Q: The target is the phage gp6-like head-tail connector protein from an unclassified Microbacterium, and the binder is a nanobody. Both chains are numbered sequentially as shown.
Target sequence: MITLADLKAYLDIESTKDDPFIGACAATADALLGAYVGDAVVPEVILERAALEVGAELFIRRATRGANAGQIGTLEGPTFRTARDPLTGVYAMLAPFVGPGVA
Starting nanobody: QVQLVESGGGLVQAGGSLRLSCTASGRDVSTLSMAWFRQAPGKERDRVSAISRMFSQTWYHDSVKGRFTISRDNAKNTVYLQMNSLKPEDTAVYYCAATDKFSIDVDGEYDYWGQGTQVTVSS

A model of the two together, with the target as the first chain:
């Protein structure tokens, strides 16, 4: 799992106000990437960047959730981009290592 | 600074079980790749098992597969090695080690070491 400190630095956050949620984003990013990567061998720098990107995406989604709340939506909701996979931004960097059958 | 303290070593009969514990201070074990090494008299120190900081991927030396299980307890900040079906050749000093590196699939250097705990398996 990436550290809370590294994810905060990546997000440019100095306050401790959101530390519990940022920590949860790091843990969730670890679980999601673990399920995707499986037993694949991925270079350390790629793993670190992917975990930071996914953790940051999860954090940012909370911020945009309020922005979408005012839209009239379907039963699926105002699309908090919950239909959008939080791994979308990292598939290209992981693809060479995870293999063509998993993408 | 990370400090590692091993416990749970001792004398056990062949076929018996022991659980080793490695408690960390100064850092959360969820953010460390950790391993158990062992060194028998007159032999080199060998990696027995490891657990990665990323995704908790585990690795086992072929000589211990199916008998040993590595696990992590974040609430206790502790990594365990459950050793079952122990054999006299498992007799060694067992060391806990940790690194900031994400992967455990290569021969990596470990940055932090415990002092070791003796495991003795009698026939």
């Amino acid at each position: 799992m990436i550290t809370l400190a590294d994810l905060k630095a990546y997000l440019d956050i100095e306050s401790t106000k959101d530390d519990p949620f940022i920590g949860a984003c790091a843990a969730t990013a670890d679980a999601l990437l673990g399920a995707y990567v499986g037993d694949a061998v991925v270079p350390e720098v790629i793993l670190e960047r992917a975990a930071l990107e996914v953790g940051a995406e999860l954090f940012i989604r909370r911020a945009t959730r309020g922005a979408n709340a005012g839209q009239i939506g379907t039963l699926e909701g105002p699309t908090f981009r919950t239909a959008r996979d939080p791994l979308t931004g990292v598939y290209a960097m992981l693809a060479p290592f995870v293999g063509p059958g998993v993408a | 600074q990370v400090q590692l303290v091993e416990s749970g070593g001792g004398l056990v009969q062949a076929g018996g079980s022991l659980r080793l514990s490695c408690t960390a201070s100064g850092r959360d074990v969820s953010t460390l790749s950790m391993a158990w090494f062992r060194q028998a008299p007159g032999k080199e120190r060998d990696r027995v098992s490891a657990i990665s900081r990323m995704f908790s991927q585990t690795w086992y030396h072929d000589s211990v597969k199916g008998r040993f299980t590595i696990s992590r307890d974040n609430a206790k900040n502790t990594v365990y090695l459950q050793m079952n079906s122990l054999k006299p050749e498992d007799t060694a000093v067992y060391y806990c080690a940790a690194t900031d590196k994400f992967s455990i699939d290569v021969d990596g250097e470990y940055d932090y070491w415990g002092q070791g705990t003796q495991v003795t398996v009698s026939s």
Every structure and binding effect discussed here is a computed prediction, not a laboratory measurement. Take the M54F/K101L mutant, with one mutation in CDR2 and one in CDR3. Stronger binder, weaker binder, or no change?

A: Weaker binder, by a large predicted margin, so the starting design stays the incumbent. M54 packs against the target's M1, and K101 only grazes the target's E44. With both replaced, the model finds no reliable pose. Losing a positive charge near acidic E44 may contribute, but the pair can't be separated here.

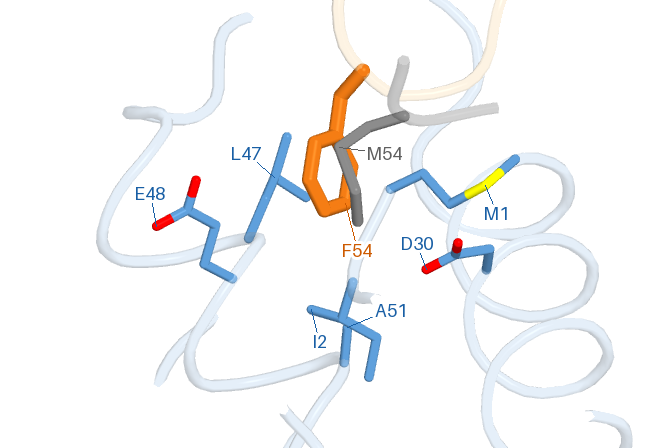
M54F in close-up, with the old side chain gray, the new one orange, and target residues including M1, L47 and E48 in blue. Throughout, dashed lines are the polar contacts of just the one model drawn; the discussion ignores those that don't recur across predictions.

Q: How does the F55Y mutant, also in CDR2, bind compared with the incumbent?

A: It is predicted to bind far more weakly, and the mutation is dropped. F55 sits among the target's D30, L33, G34, V37 and L47, and its backbone hydrogen-bonds to D30. The tyrosine version has no trustworthy pose. Probably the added hydroxyl, a polar group, is unwelcome among those mostly nonpolar neighbors.

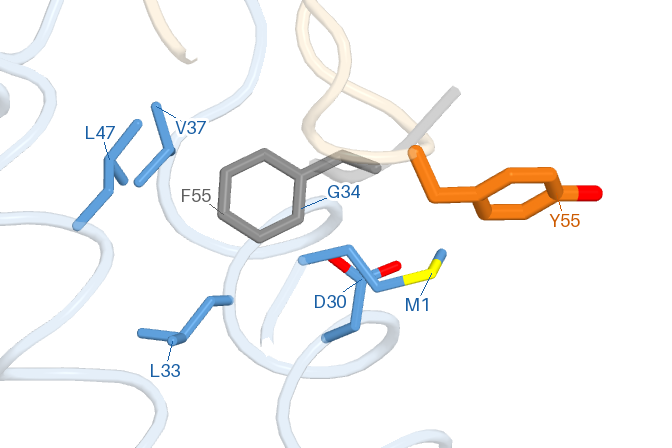
F55Y in close-up, with the target's M1, D30, L33, G34, V37 and L47.

Q: Now R53V/F55Y, two CDR2 mutations together. Affinity-enhancing, affinity-reducing, or affinity-neutral?

A: Strongly affinity-reducing, by prediction; the incumbent stands. R53 hydrogen-bonds to the backbone of the target's M1 through both its own backbone and its side chain. Valine's side chain cannot form a hydrogen bond, so that part must go. F55Y is already harmful alone, though, so this mutant, which also lacks a dependable pose, says little about R53V itself.

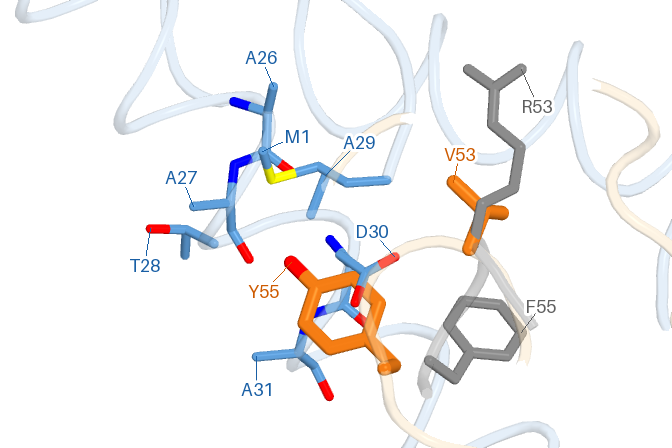
R53V/F55Y laid onto the earlier design's pose, with target residues including M1 and D30.

Q: How does K101L/F102L, a neighboring pair in CDR3, alter the interaction with the target?

A: The interaction is much diminished in the prediction, and neither mutation is kept. K101 makes only a slight contact with the target's E44. F102 does more: it packs against E44, L47 and E48, and its backbone hydrogen-bonds to E44. No credible pose emerges for the double mutant. Leucine is nonpolar but lacks the aromatic ring, which may matter at 102; the lost lysine charge is an equally open explanation.

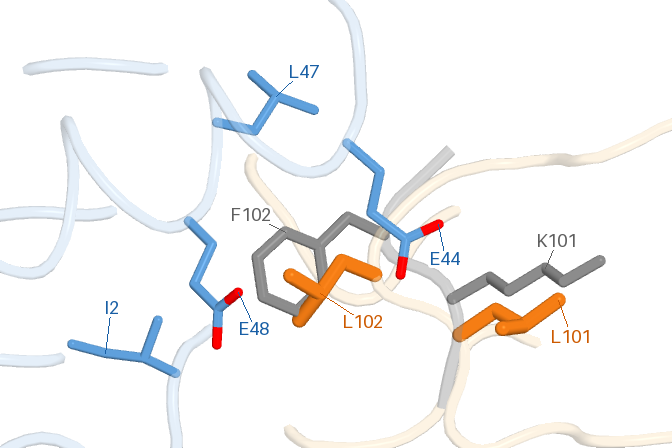
K101L/F102L in close-up, with the target's I2, E44, L47 and E48.

Q: Is the T99D mutant, in CDR3, a stronger binder?

A: No, it's predicted to be a much weaker one, and T99 stays. T99 has no steady contact with the target, so no lost contact explains the result. The model cannot place the mutant with confidence. Aspartate brings a negative charge, which might disturb the loop, but that is only a guess.

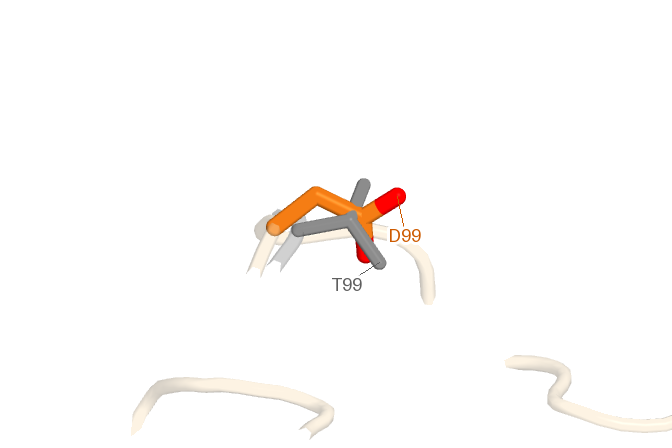
T99D laid onto the earlier design's pose, with no target residue close enough to be drawn.

Q: What is the impact of T31H/F102L, joining a CDR1 mutation to one in CDR3, on binding strength?

A: Predicted binding strength drops sharply, and the incumbent is unchanged. T31 packs against the target's T3, while F102 covers E44, L47 and E48. The mutant has no pose worth trusting. Histidine is bulkier than threonine and leucine loses the aromatic ring; either could be at fault, and this mutant doesn't say which.

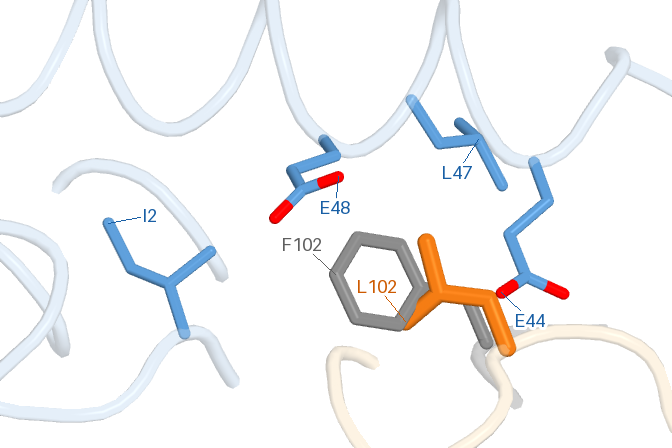
F102L laid onto the earlier design's pose, with the target's I2, E44, L47 and E48.

Q: R53F changes CDR2 alone. Which bin: stronger, weaker, or no change?

A: Weaker binder, with a large predicted loss, so R53 remains. The arginine side chain hydrogen-bonds to the backbone of the target's M1, in addition to the bond between the two backbones. Phenylalanine cannot replace the side chain's bond, which plausibly accounts for some of the loss. The model offers no firm pose to check this against.

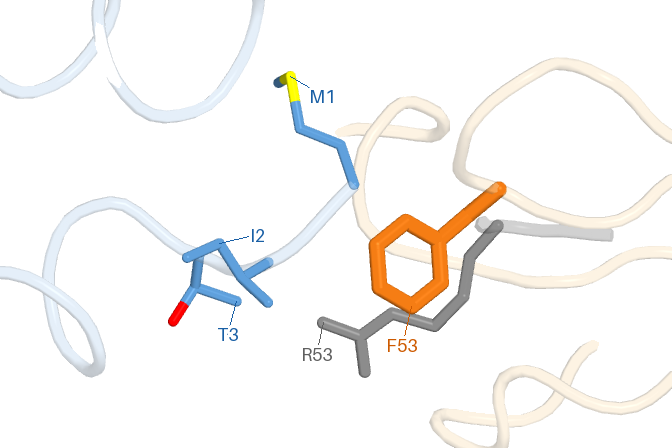
R53F laid onto the earlier design's pose, with the target's M1, I2 and T3.

Q: How does S33N/M54F, one mutation in CDR1 and one in CDR2, bind compared with the incumbent?

A: It is predicted to bind more tightly, and both mutations carry forward in the new incumbent. S33 had no steady contact; N33 hydrogen-bonds to the target's E44. M54 packed only on M1, whereas F54 reaches M1, I2, E44, L47 and E48. R53 gives up its side-chain bond to M1's backbone but gains salt bridges with E44 and E48. F102 loses its packing on those two acids. The larger nonpolar surface of F54 likely helps, though the gain belongs to the pair.

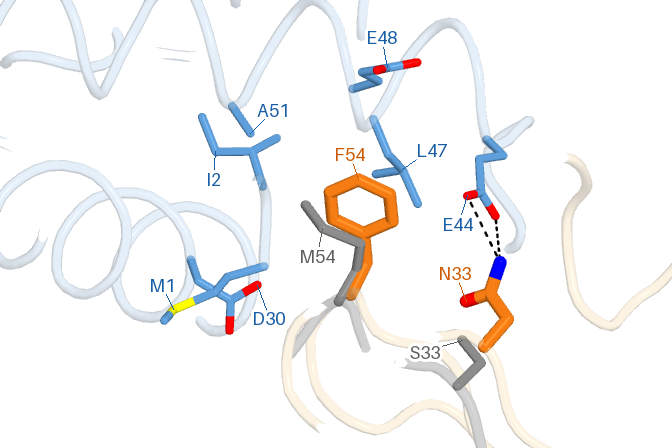
S33N/M54F in close-up, with target residues including M1, I2, E44, L47 and E48.

Q: D105L is in CDR3. Affinity-enhancing, affinity-reducing, or affinity-neutral?

A: Affinity-enhancing, according to the prediction, and L105 joins the incumbent. D105 had no steady contact with the target, while L105 packs against V41. The likely reason is simple: a nonpolar side chain suits a nonpolar neighbor better than a charged one does.

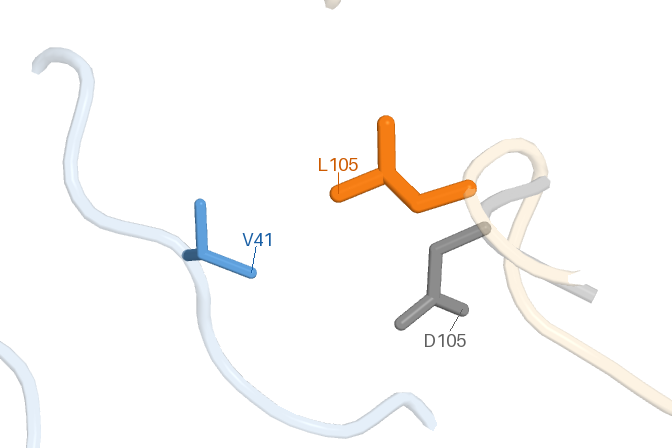
D105L in close-up, with the target's V41.

Q: How does N33S/S103N, which returns position 33 to serine and changes CDR3, alter the interaction?

A: The interaction is predicted to be greatly diminished, so N33 and S103 both stay. N33 hydrogen-bonds to the target's E44, and S103 lies only at the edge of that same residue. The model loses its confident pose. Serine's shorter side chain may no longer reach E44, but S103N could also be responsible.

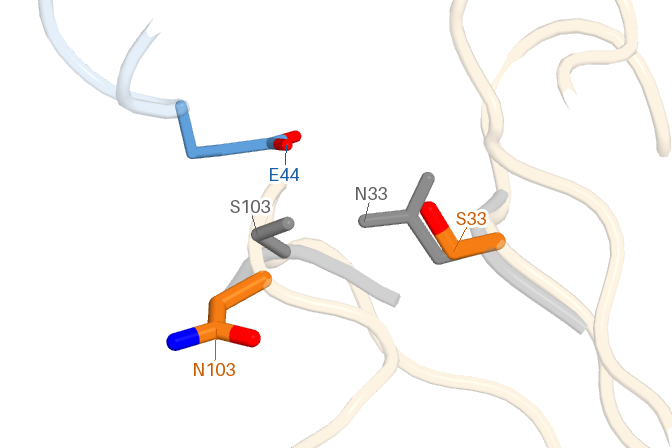
N33S/S103N laid onto the earlier design's pose, with the target's E44.

Q: Is K101R, a CDR3 mutation that keeps the positive charge, a stronger binder?

A: No, it's a much weaker binder by prediction, and lysine is retained. In the incumbent, K101 has no steady target contact, so the contacts don't explain the loss. Charge is conserved, which leaves arginine's greater bulk as a possible cause. The mutant's pose is too uncertain to settle it.

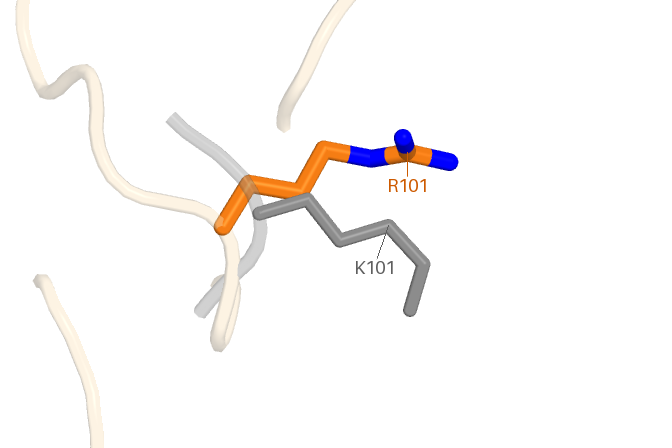
K101R laid onto the earlier design's pose, with no target residue close enough to be drawn.

Q: What does F54M/L105H, in CDR2 and CDR3, do to binding strength?

A: Binding strength is predicted to fall steeply, and the incumbent holds. F54 packs on the target's M1, I2, E44, L47 and E48; L105 packs on V41. The mutant gives up the aromatic ring at 54 and puts a more polar side chain beside V41. Either change could hurt, and without a confident pose they can't be told apart.

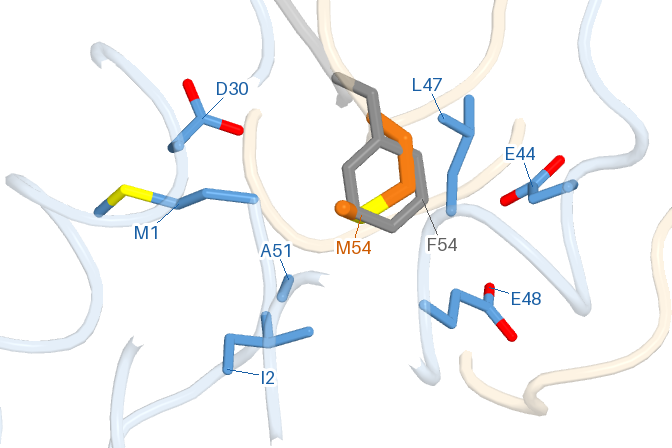
F54M in close-up, with target residues including M1, I2, E44, L47 and E48.

Q: D100E lengthens an acidic side chain in CDR3. Stronger, weaker, or no change?

A: Weaker binder, and the predicted drop is large; D100 is kept. D100 has no steady contact with the target, so the interface gives no direct reason. The charge is the same, so the extra length may upset the loop, but no reliable pose is available to confirm it.

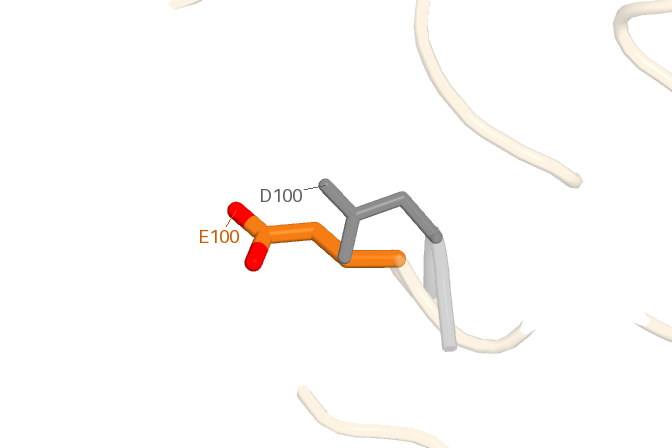
D100E laid onto the earlier design's pose, with no target residue close enough to be drawn.

Q: How does S103D, in CDR3, bind compared with the incumbent?

A: More weakly, in the prediction, though this time the pose is modelled and the loss is less severe. S103 stays. D103 actually gains contacts: it packs on the target's E44, and its side chain hydrogen-bonds to E44's backbone. Meanwhile the F55 backbone loses its bond to D30, and the Q57 side chain loses its bond to G38's backbone. Placing one acid beside another is probably unfavorable too.

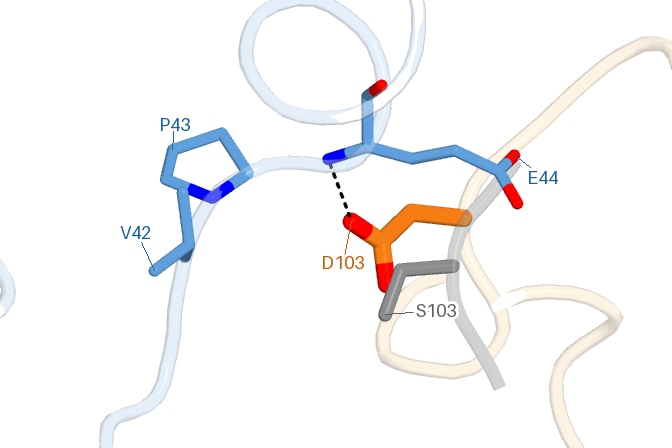
S103D in close-up, with the target's V42, P43 and E44.

Q: Consider F54V/F102G, in CDR2 and CDR3. Affinity-enhancing, affinity-reducing, or affinity-neutral?

A: Strongly affinity-reducing, as predicted, so both phenylalanines remain. F54 has broad packing on M1, I2, E44, L47 and E48 of the target; F102 now only brushes E44. Valine is much smaller than phenylalanine, and glycine has no side chain to pack. That loss of bulk is a plausible cause, but the shares are unknown and no pose is convincing.

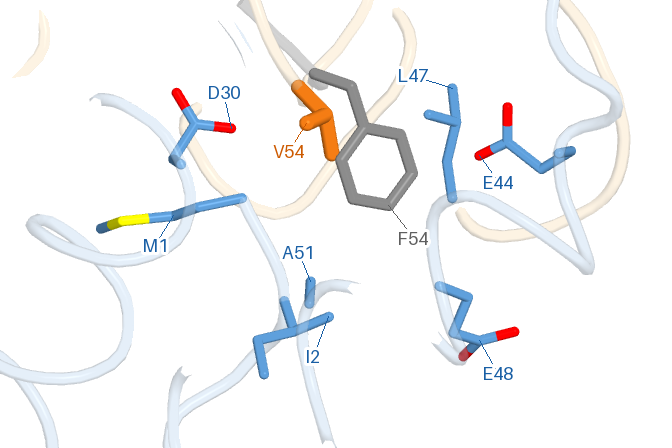
F54V laid onto the earlier design's pose, with target residues including M1, I2, E44, L47 and E48.

Q: F54L tests that CDR2 position alone. How does it alter the interaction?

A: It greatly diminishes the interaction, by prediction, and F54 is retained. Leucine is nonpolar too, yet the model finds no settled pose for it against the same five target residues. With no second mutation to blame, the result suggests that the aromatic ring matters here, beyond simply being nonpolar.

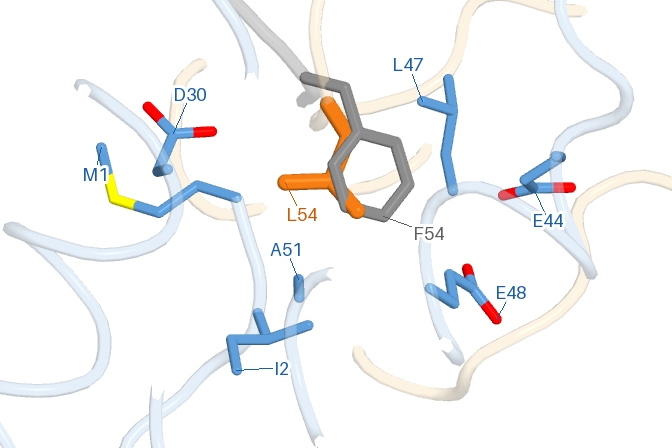
F54L in close-up, with target residues including M1, I2, E44, L47 and E48.

Q: Is Q57R, also in CDR2, a stronger binder?

A: Yes, it's predicted to be stronger, and R57 enters the incumbent. The Q57 side chain hydrogen-bonds to the backbones of the target's G38 and A40. R57 keeps both bonds and also packs on D39. A positive side chain next to an acidic residue is a sensible match.

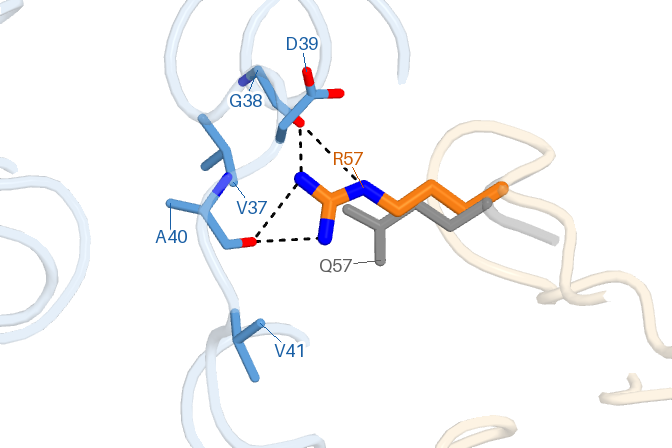
Q57R in close-up, with the target's V37, G38, D39, A40 and V41.

Q: What is the impact of R53S/R57F, two CDR2 mutations, on binding strength?

A: A large decrease in binding strength is predicted, and both arginines stay. R53 forms salt bridges with the target's E44 and E48, and R57 bonds to the G38 and A40 backbones while packing on D39. The mutant removes two positive charges from an acidic neighborhood, a likely reason for the loss, though not one that can be divided between them. Its pose is unresolved.

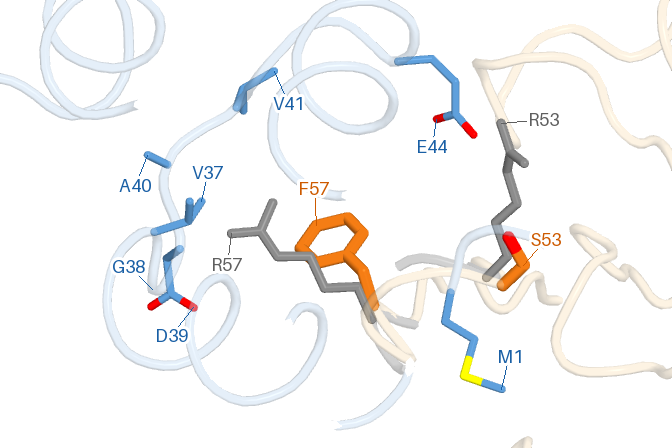
R53S/R57F laid onto the earlier design's pose, with target residues including M1, G38, D39, A40 and E44.

Q: And T31I, in CDR1: stronger, weaker, or no change?

A: Weaker binder, with a large predicted loss, so T31 stays. I31 still packs on the target's T3, but S30 no longer packs on M1. Trading a polar side chain for a greasy one beside T3 may be a poor match, yet the modest change in contacts doesn't fully explain so large a drop.

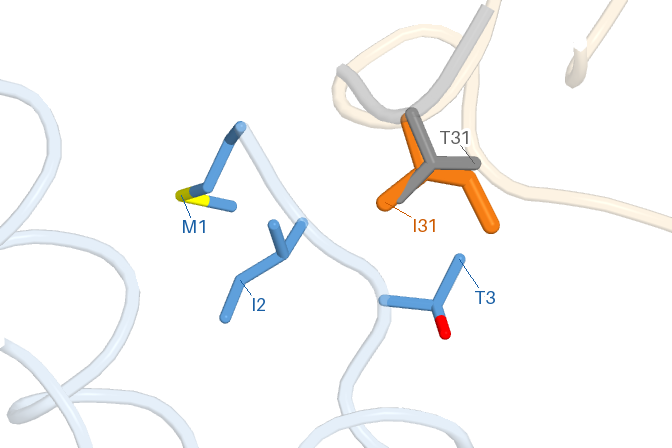
T31I in close-up, with the target's M1, I2 and T3.

Q: Which design is the overall best, then?

A: The one carrying S33N/M54F/D105L/Q57R, predicted to bind far better than the starting nanobody.
Final sequence: QVQLVESGGGLVQAGGSLRLSCTASGRDVSTLNMAWFRQAPGKERDRVSAISRFFSRTWYHDSVKGRFTISRDNAKNTVYLQMNSLKPEDTAVYYCAATDKFSILVDGEYDYWGQGTQVTVSS

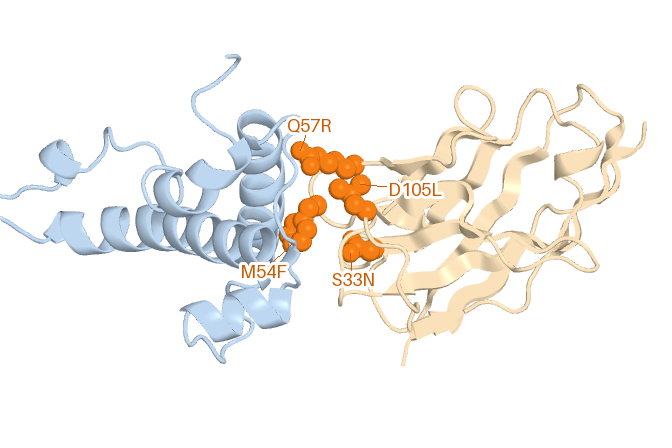
The whole final complex, with the target pale blue, the binder pale orange, and the side chains that differ from the start as orange spheres.

Q: What does this target want from a binder?

A: The predictions favor aromatic side chains at 54 and 55 in CDR2. Position 55 wants phenylalanine specifically, since tyrosine fails alone; at 54, leucine fails alone, while methionine and valine fail only in company. Arginine suits 53, near E44 and E48, and 57, near D39. Phenylalanine fails alone at 53, but the other replacements there, and the one at 57, came in pairs.

In CDR1, keep a small, polar threonine at 31. Asparagine at 33 offers a bond to E44, though its benefit was never isolated. In CDR3, a nonpolar leucine at 105 suits V41. F102 is best left alone, with the caveat that it was only ever changed alongside another residue.

Avoid adding an acid at 103, beside E44. Be cautious, too, with T99, D100 and K101: even the mild changes D100E and K101R are predicted to be costly, for reasons the contacts don't reveal.